Questions on a two-helix binder for a response regulator domain

A tryptophan is the most distinctive residue of this site. It lies on a target helix among arginines, a valine and a leucine, so a binder meets greasy surface and positive charge side by side. The target is the response regulatory domain-containing protein from Donghicola; such domains typically relay signals by accepting a phosphoryl group on an aspartate. Every structure and every outcome here is computed, not measured: binding effects are read from modelled complexes and how favorable their interfaces look.

Target sequence: MRVALIEDDDLHAEVVGRWMARESRVVFKRFHSATEFLDSLTSNDSDLPDVVFVDYHLGESTGAEFVTKIRGMTDARSDIGIVLFSGVDIVEFSEILEGLDVDGFLLKDDLSRERLTMVAGLAVQSSHRRQELSELKGR

Starting binder, a 65-residue minibinder: GIEEEIPEIRRLARELDSQLPELGRMLAEAGGDDDAIDKLSEKIVKVNNAKVRAEARLRALEAAQ

Predicted starting complex, target first:
């Protein structure tokens, strides 16, 4: 499973990276910004992540802008698993989440190794199901 | 008011920030105890997230003055 993380905060990224390093079947890569991640998708590295975790608050921009951009792509990149990280309660952002095409959500205050792994796996399954439906309709 | 809230939030942010070095030291001393490492890591994330929120609130209040 290929896991990407878009996280500006080095402390949060180090914790997630340490937990992902303990998972024997995970290949993990951290990006500091949505721009850095998007450049990697167009820079000769042909391996798409199975799931990307993205901080909803990315300094100057939001994870919502990132989700919209990925889902607007016209190829396999539009189907990657997306999990939003948030430092605030999901109830405060429920209307925002209803408008976003994501595969999961995780509160930073509820973060644990087990929850991170579980949400990643569920998001990958959601992404694979979407890809299968898209392929059936596209035919 | 804002005048009263700014000093309180600044104190909170400093208090939260002051906890992180001790938690980091405890993490480094945990050795190979995976459960202790996981518990400390969860605490570090919570404290850091609370600090980041307090700092963001402080910046917003200072900009509103």
């Amino acid at each position: 499973m290929r896991v990407a993380l878009i996280e500006d905060d080095d402390l949060h990224a180090e914790v997630v990276g340490r937990w992902m390093a303990r998972e024997s079947r995970v290949v993990f890569k951290r990006f500091h910004s949505a721009t850095e991640f998007l450049d990697s998708l167009t820079s000769n590295d042909s391996d798409l992540p199975d799931v990307v975790f993205v901080d909803y608050h990315l300094g100057e921009s939001t994870g919502a802008e990132f989700v919209t951009k990925i889902r607007g792509m016209t190829d396999a990149r539009s189907d990657i698993g997306i999990v939003l990280f948030s430092g605030v309660d999901i109830v405060e952002f429920s209307e925002i989440l209803e408008g976003l095409d994501v595969d999961g959500f995780l509160l930073k205050d509820d973060l644990s190794r087990e929850r991170l792994t579980m949400v990643a796996g569920l998001a990958v399954q959601s992404s694979h199901r979407r890809q299968e439906l898209s392929e059936l309709k596209g035919r | 008011g804002i005048e009263e809230e700014i000093p309180e939030i600044r104190r909170l942010a400093r208090e939260l920030d002051s906890q992180l070095p001790e938690l980091g030291r405890m993490l480094a001393e945990a050795g190979g105890d995976d459960d202790a490492i996981d518990k400390l890591s969860e605490k570090i994330v919570k404290v850091n997230n609370a600090k980041v929120r307090a700092e963001a609130r402080l910046r917003a209040l200072e900009a509103a003055q």

The binder places two helices on the target. Helix 1 contributes Leu20, which sits on target Leu11. Helix 2 does more: its Asp34 and Asp38 face target Arg22, Ser41 and Glu42 lie by Trp19, and Asn48, Asn49 and Arg53 reach polar groups further along. The starting design is the first baseline; a mutation is carried forward only when a design replaces the baseline.

What does Gly24 to Ala do on helix 1? The glycine has no steady contact with the target.

Result: a large predicted gain, and Ala24 joins the baseline. The alanine has no steady target contact either, so the contacts don't explain the gain. One possible reason is that alanine suits a helix better than flexible glycine does.

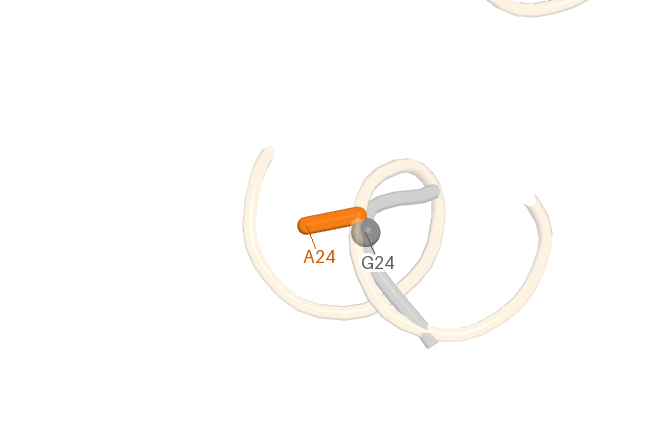
Gly24 to Ala, old side chain gray and new one orange, with no target residue (blue) close enough to be drawn. Only one of the repeated predictions is pictured each time, with dashes for its possible hydrogen bonds; the discussion ignores those that don't recur across predictions.

Next, Asn49 to Tyr is paired with Arg53 to Asn on helix 2. Asn49 hydrogen-bonds to the backbone of target Gly87 and to Asp109, and rests on Gly87 and Lys108. Arg53 also bonds to the Gly87 backbone and forms a salt bridge with Asp109. How does the pair fare?

Result: predicted binding is sharply reduced, and the baseline stays. Tyr49 keeps the Gly87 bond and lies against Gly87, Lys108 and Asp109, but its hydrogen bond to Asp109 is gone. Asn53 only grazes Gly87. The likely problem is that Asp109 loses its positively charged partner, though the design cannot say which mutation costs more.

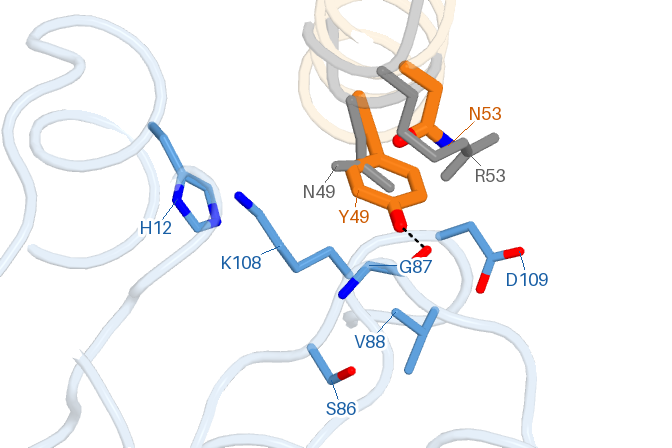
Asn49 to Tyr and Arg53 to Asn, with target Gly87, Lys108 and Asp109 among the residues drawn.

Consider Leu27 to Phe on helix 1 together with Ser41 to Gly on helix 2. Leu27 touches target Arg18; Ser41 packs against Val15 and Trp19. Is the pair expected to help or hurt?

Result: it is expected to help, by a plain margin, and both mutations are carried forward. Phe27 now covers Glu14, Val15 and Arg18, while Gly41 has only slight contact with Val15 and Trp19. Backbone hydrogen bonds to the target also appear, from Phe27 and Gly31 to Arg18 and from Ile37 to Trp19. The larger aromatic ring probably offers more surface to the target, but the share owed to Gly41 is unknown.

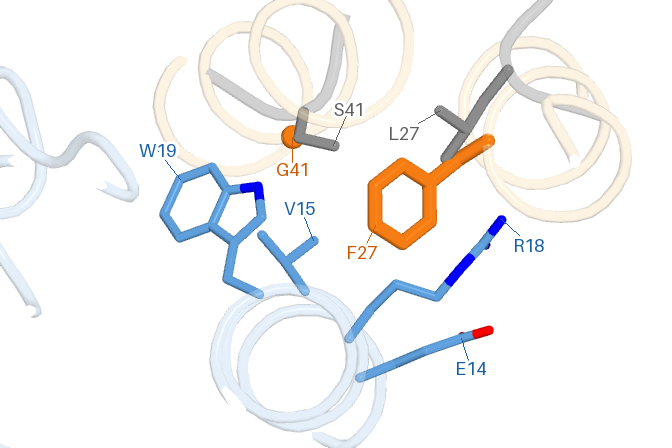
Leu27 to Phe and Ser41 to Gly, with target Glu14, Val15, Arg18 and Trp19.

What if Asp38 to Phe and Lys46 to Arg are made together on helix 2? Asp38 forms salt bridges with target Arg22 and Arg113, and Lys46 lies against Asp109.

Result: a predicted loss; the baseline is unchanged. Phe38 packs on Trp19, Arg22 and Arg113, but without charge. Arg46 stays by Asp109 and hydrogen-bonds to its backbone, yet comes near the like-charged Arg115. Losing a negative charge between two arginines is a plausible cause, although the mutations are not separated here.

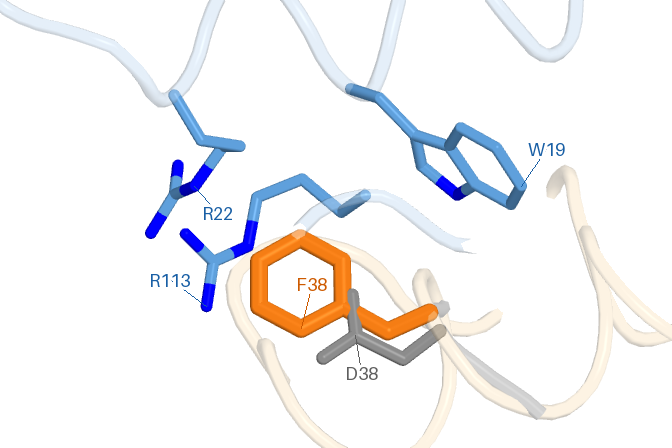
Asp38 to Phe, with target Trp19, Arg22 and Arg113.

Asp34 to Glu now comes with Arg53 to Phe. Asp34 holds target Arg22 through a salt bridge, and Arg53 has its bonds to Gly87 and Asp109. Does the pair improve on the baseline?

Result: no, predicted binding is reduced. Glu34 keeps both the packing and the salt bridge with Arg22, whereas Phe53 has no steady target contact. That points towards position 53, where an uncharged ring cannot pair with Asp109, but it does not prove it.

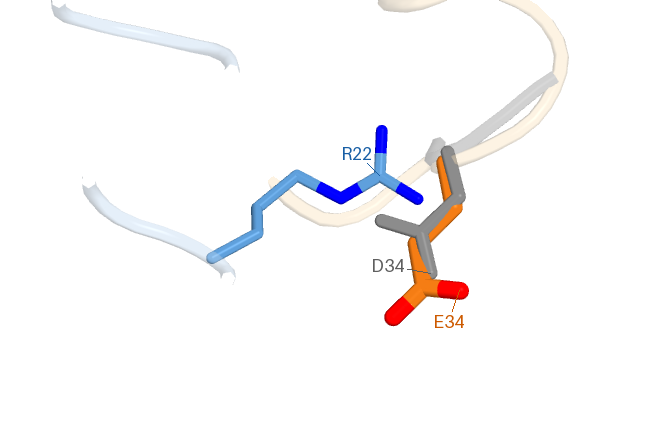
Asp34 to Glu, with target Arg22.

On helix 1, Leu20 to Ala is combined with Phe27 to Tyr. Leu20 packs on target Leu11; Phe27 covers Glu14, Val15 and Arg18. What follows?

Result: the model predicts a loss, and neither mutation is kept. Tyr27 retains the contacts of Phe27, while Ala20 loses steady contact with the target. Ala24 picks up Leu11, but the backbone bonds from Gly31 and Ile37 disappear. The smaller side chain at 20 may leave Leu11 less well covered; the effect of Tyr27 alone stays open.

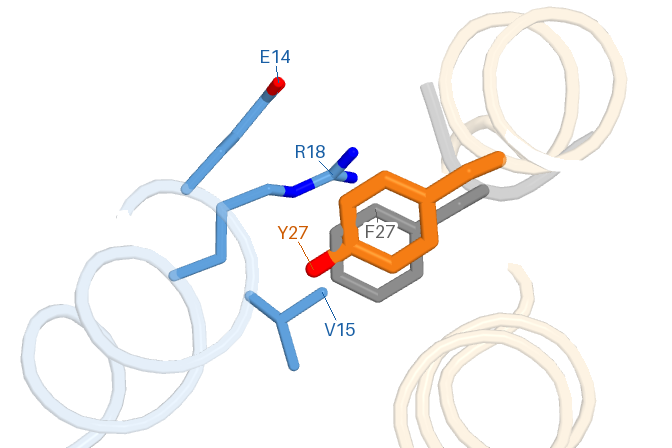
Phe27 to Tyr, with target Glu14, Val15 and Arg18.

Could the centre of helix 2 take Gly41 to Tyr with Glu42 to Leu? Gly41 sits close to target Val15 and Trp19 with little contact, and Glu42 packs on Trp19 and Ser112.

Result: a large predicted loss. The model no longer places either new residue reliably, so no contacts can be read for them. A bulky tyrosine where glycine lies close to the target may simply not fit, but the part played by Leu42 cannot be told apart.

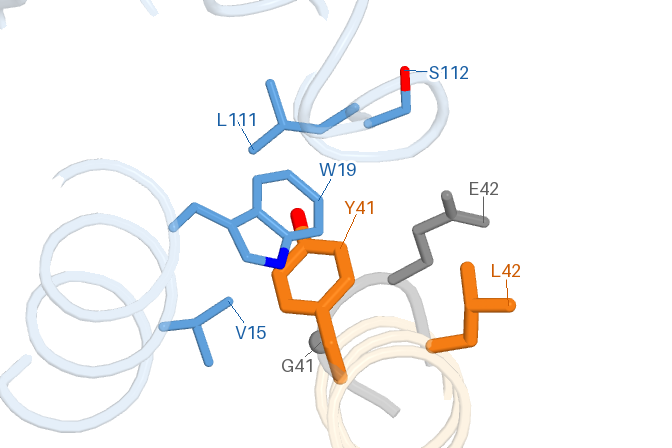
Gly41 to Tyr and Glu42 to Leu, with target Val15, Trp19, Leu111 and Ser112.

How does the baseline respond to Phe27 to Glu plus Asp34 to Gln? Phe27 has its broad contact with Glu14, Val15 and Arg18, and Asp34 its salt bridge with Arg22.

Result: predicted binding is reduced. Glu27 gains a salt bridge with Arg18 but gives up the wider packing, and Gln34 keeps Arg22 only through a hydrogen bond and packing. Trading an aromatic surface and a charge pair for these contacts seems a poor exchange, with the blame unassigned.

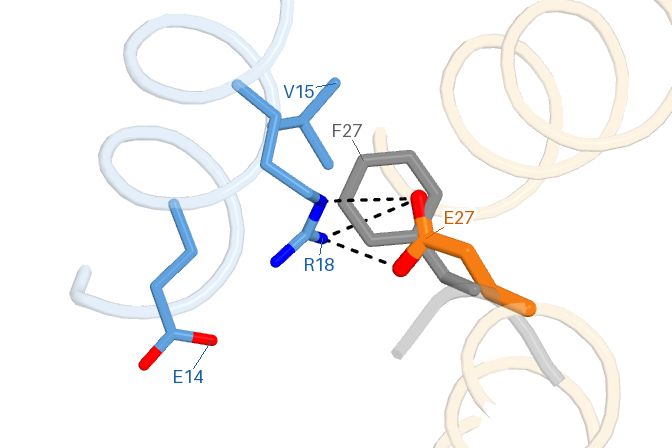
Phe27 to Glu, with target Glu14, Val15 and Arg18.

Asp38 to Trp is made alone. The aspartate pairs with Arg22 and Arg113 of the target. Can a large aromatic take its place?

Result: it is expected to hurt badly. Trp38 lies on Trp19 and Arg113, but both salt bridges are gone, as are Asp34's packing on Arg22 and Glu42's on Ser112. The missing negative charge is the likeliest reason.

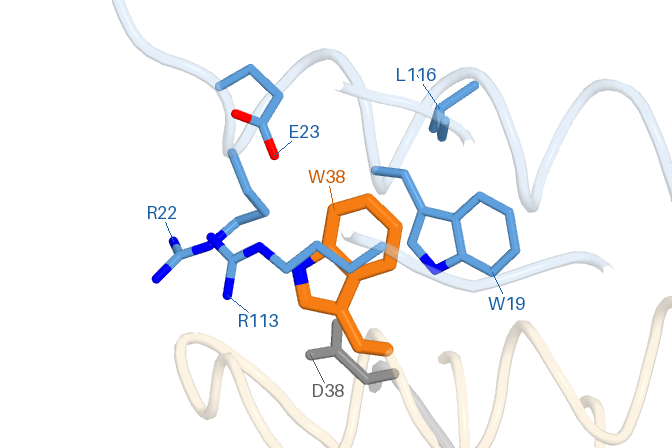
Asp38 to Trp, with target Trp19, Arg22 and Arg113 among the residues drawn.

Further along helix 2, Asn48 to Leu is joined by Val52 to Glu. Asn48 hydrogen-bonds to target Asp9, and Val52 makes only slight contact with it. What does the pair bring?

Result: a plain predicted gain, and both mutations enter the baseline. Leu48 packs on Asp9, Leu11 and His12. Glu52 forms a salt bridge with Lys108, despite sitting near the like-charged Asp55. Greasy contact with Leu11 and a charge partner for Lys108 could both contribute; the design does not divide the credit.

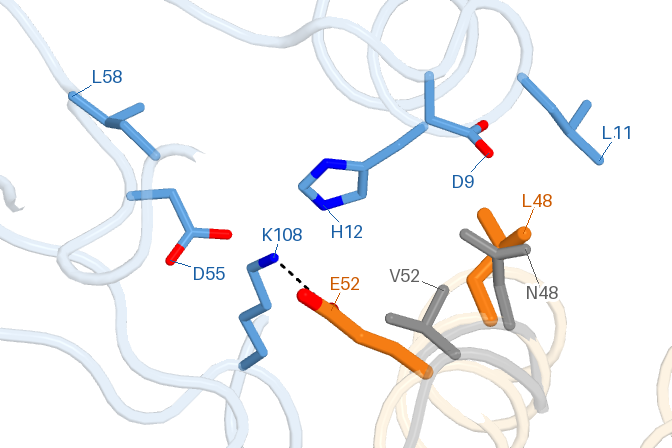
Asn48 to Leu and Val52 to Glu, with target Asp9, Leu11, His12, Asp55 and Lys108 among the residues drawn.

Does Ile6 to Met matter, near the start of helix 1? The isoleucine has no steady target contact.

Result: predicted binding is essentially unchanged, and the baseline stands. Met6 does not reach the target either, which fits the flat outcome.

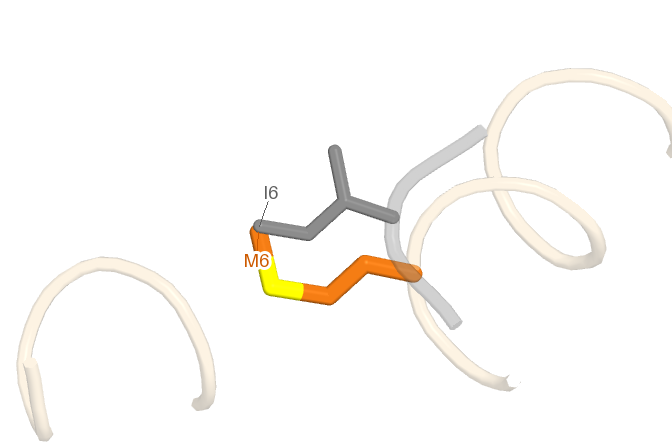
Ile6 to Met, with no target residue close enough to be drawn.

Gln19 to Glu on helix 1 and Asp35 to Glu on helix 2 are tried together. Neither old residue steadily touches the target. Is there an effect?

Result: none to speak of in the prediction, so neither is adopted. Both glutamates also remain without steady target contact, leaving the interface little reason to change.

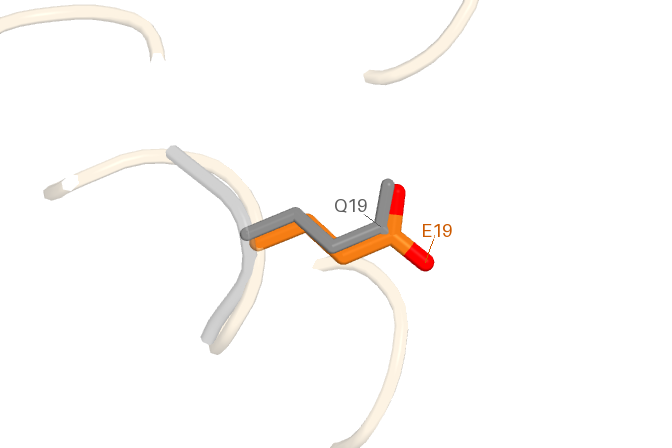
Gln19 to Glu, with no target residue close enough to be drawn.

What happens when Leu48 to Glu and Glu52 to Tyr are made together? Leu48 covers target Asp9, Leu11 and His12, and Glu52 pairs with Lys108.

Result: a predicted loss. Glu48 still packs on Leu11 but brings its negative charge close to Asp9, and Tyr52 has only a glancing contact with His57. Likely costs are repulsion at Asp9 and the lost charge pair at Lys108, in unknown proportion.

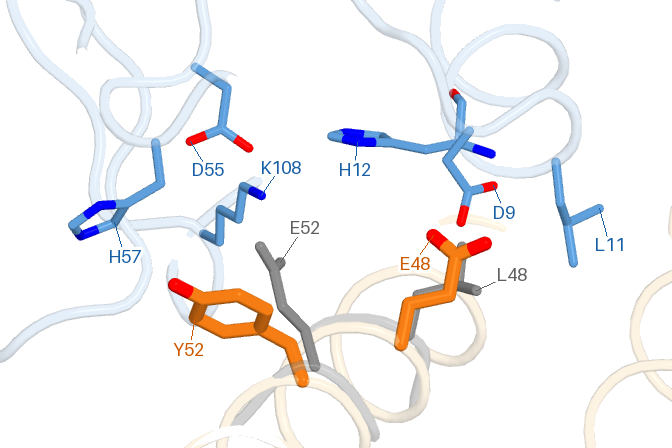
Leu48 to Glu and Glu52 to Tyr, with target Asp9, Leu11, His57 and Lys108 among the residues drawn.

Asp38 to Tyr is another single mutation at the position facing Arg22 and Arg113. Does a ring with a hydroxyl serve there?

Result: predicted binding is again reduced. Tyr38 packs on Trp19, Arg22 and Arg113, yet it has no negative charge to offer the arginines, which probably outweighs the added packing.

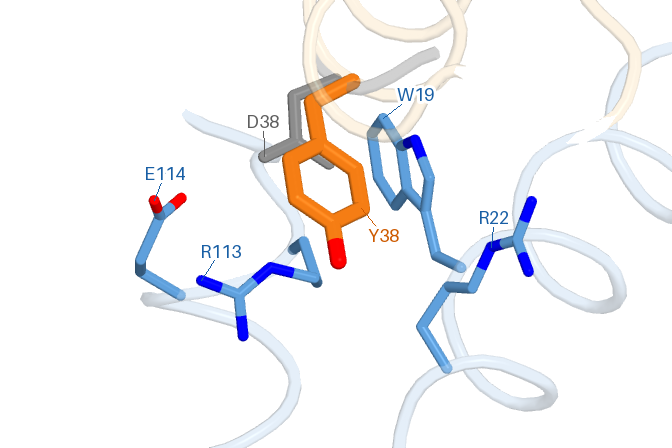
Asp38 to Tyr, with target Trp19, Arg22, Arg113 and Glu114.

Asp17 to Ser replaces a charged residue of helix 1 that has no steady target contact. Does the charge count?

Result: apparently not; the prediction is about level with the baseline, which is retained. Ser17 makes no steady contact either.

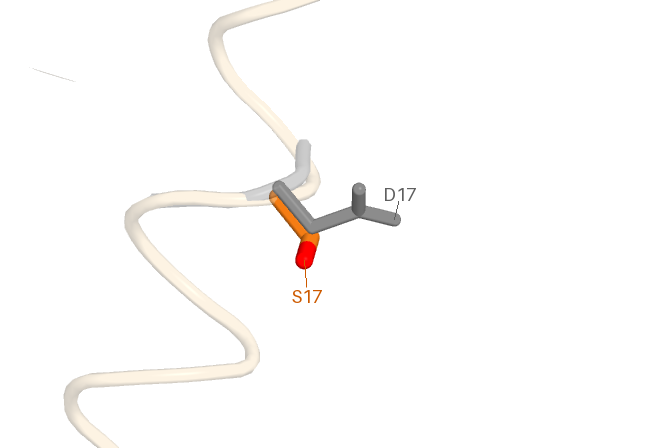
Asp17 to Ser, with no target residue close enough to be drawn.

Finally, Val45 to Met on helix 2. The valine packs on target Val15 and Leu111. Does a longer greasy side chain change anything?

Result: no clear change is predicted, so Val45 stays. Met45 keeps both contacts and adds His12, but one nonpolar side chain seems to serve about as well as the other.

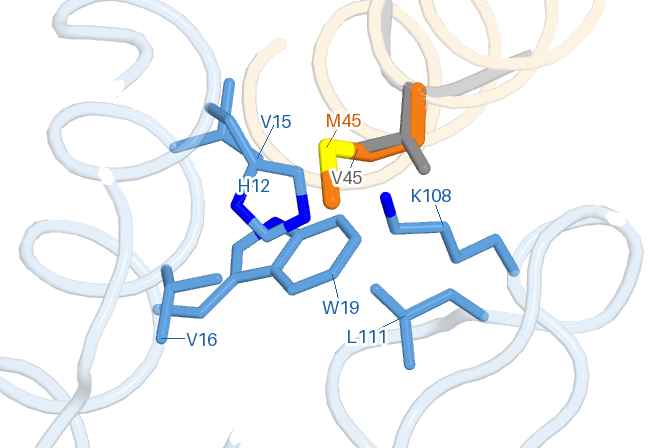
Val45 to Met, with target His12, Val15, Lys108 and Leu111 among the residues drawn.

The best design is therefore the baseline carrying Ala24, Phe27, Gly41, Leu48 and Glu52, a large predicted gain over the start: GIEEEIPEIRRLARELDSQLPELARMFAEAGGDDDAIDKLGEKIVKVLNAKERAEARLRALEAAQ

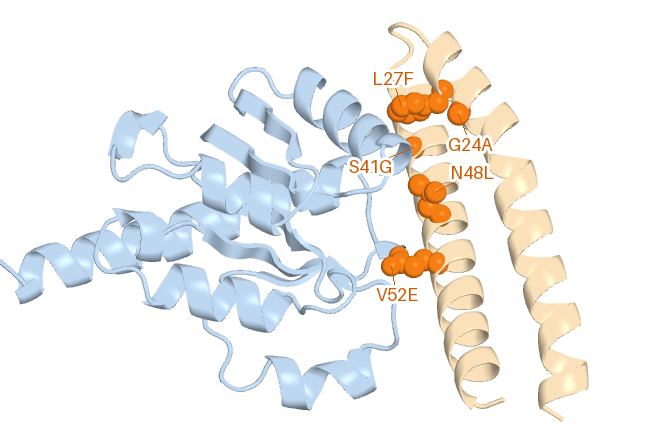
The whole final complex, target pale blue and binder pale orange, with the side chains that differ from the start as orange spheres.

What does this target want from a binder? The clearest lesson is at binder position 38, beside target Arg22 and Arg113: the predictions favor aspartate, and Trp or Tyr alone, like Phe in a pair, does worse. Asp34 also pairs with Arg22; glutamate keeps that contact, but neither replacement was tested alone. At position 27, a broad aromatic over Glu14, Val15 and Arg18 looks favorable, while glutamate came with a loss in a pair. Near Leu11, the predictions favor greasy side chains at 20 and 48, and a negative charge at 48 is best avoided because Asp9 is close. Position 45 accepts either Val or Met. Glu52 suits Lys108, and Arg53 suits Asp109; both designs that removed Arg53 were predicted to lose, though each held a second mutation. Keep position 41 small, with the same caution. Away from the contacts, swaps at 6, 17, 19 and 35 change little, yet Ala24 shows that a residue without steady contact in its own comparison can still matter to the prediction.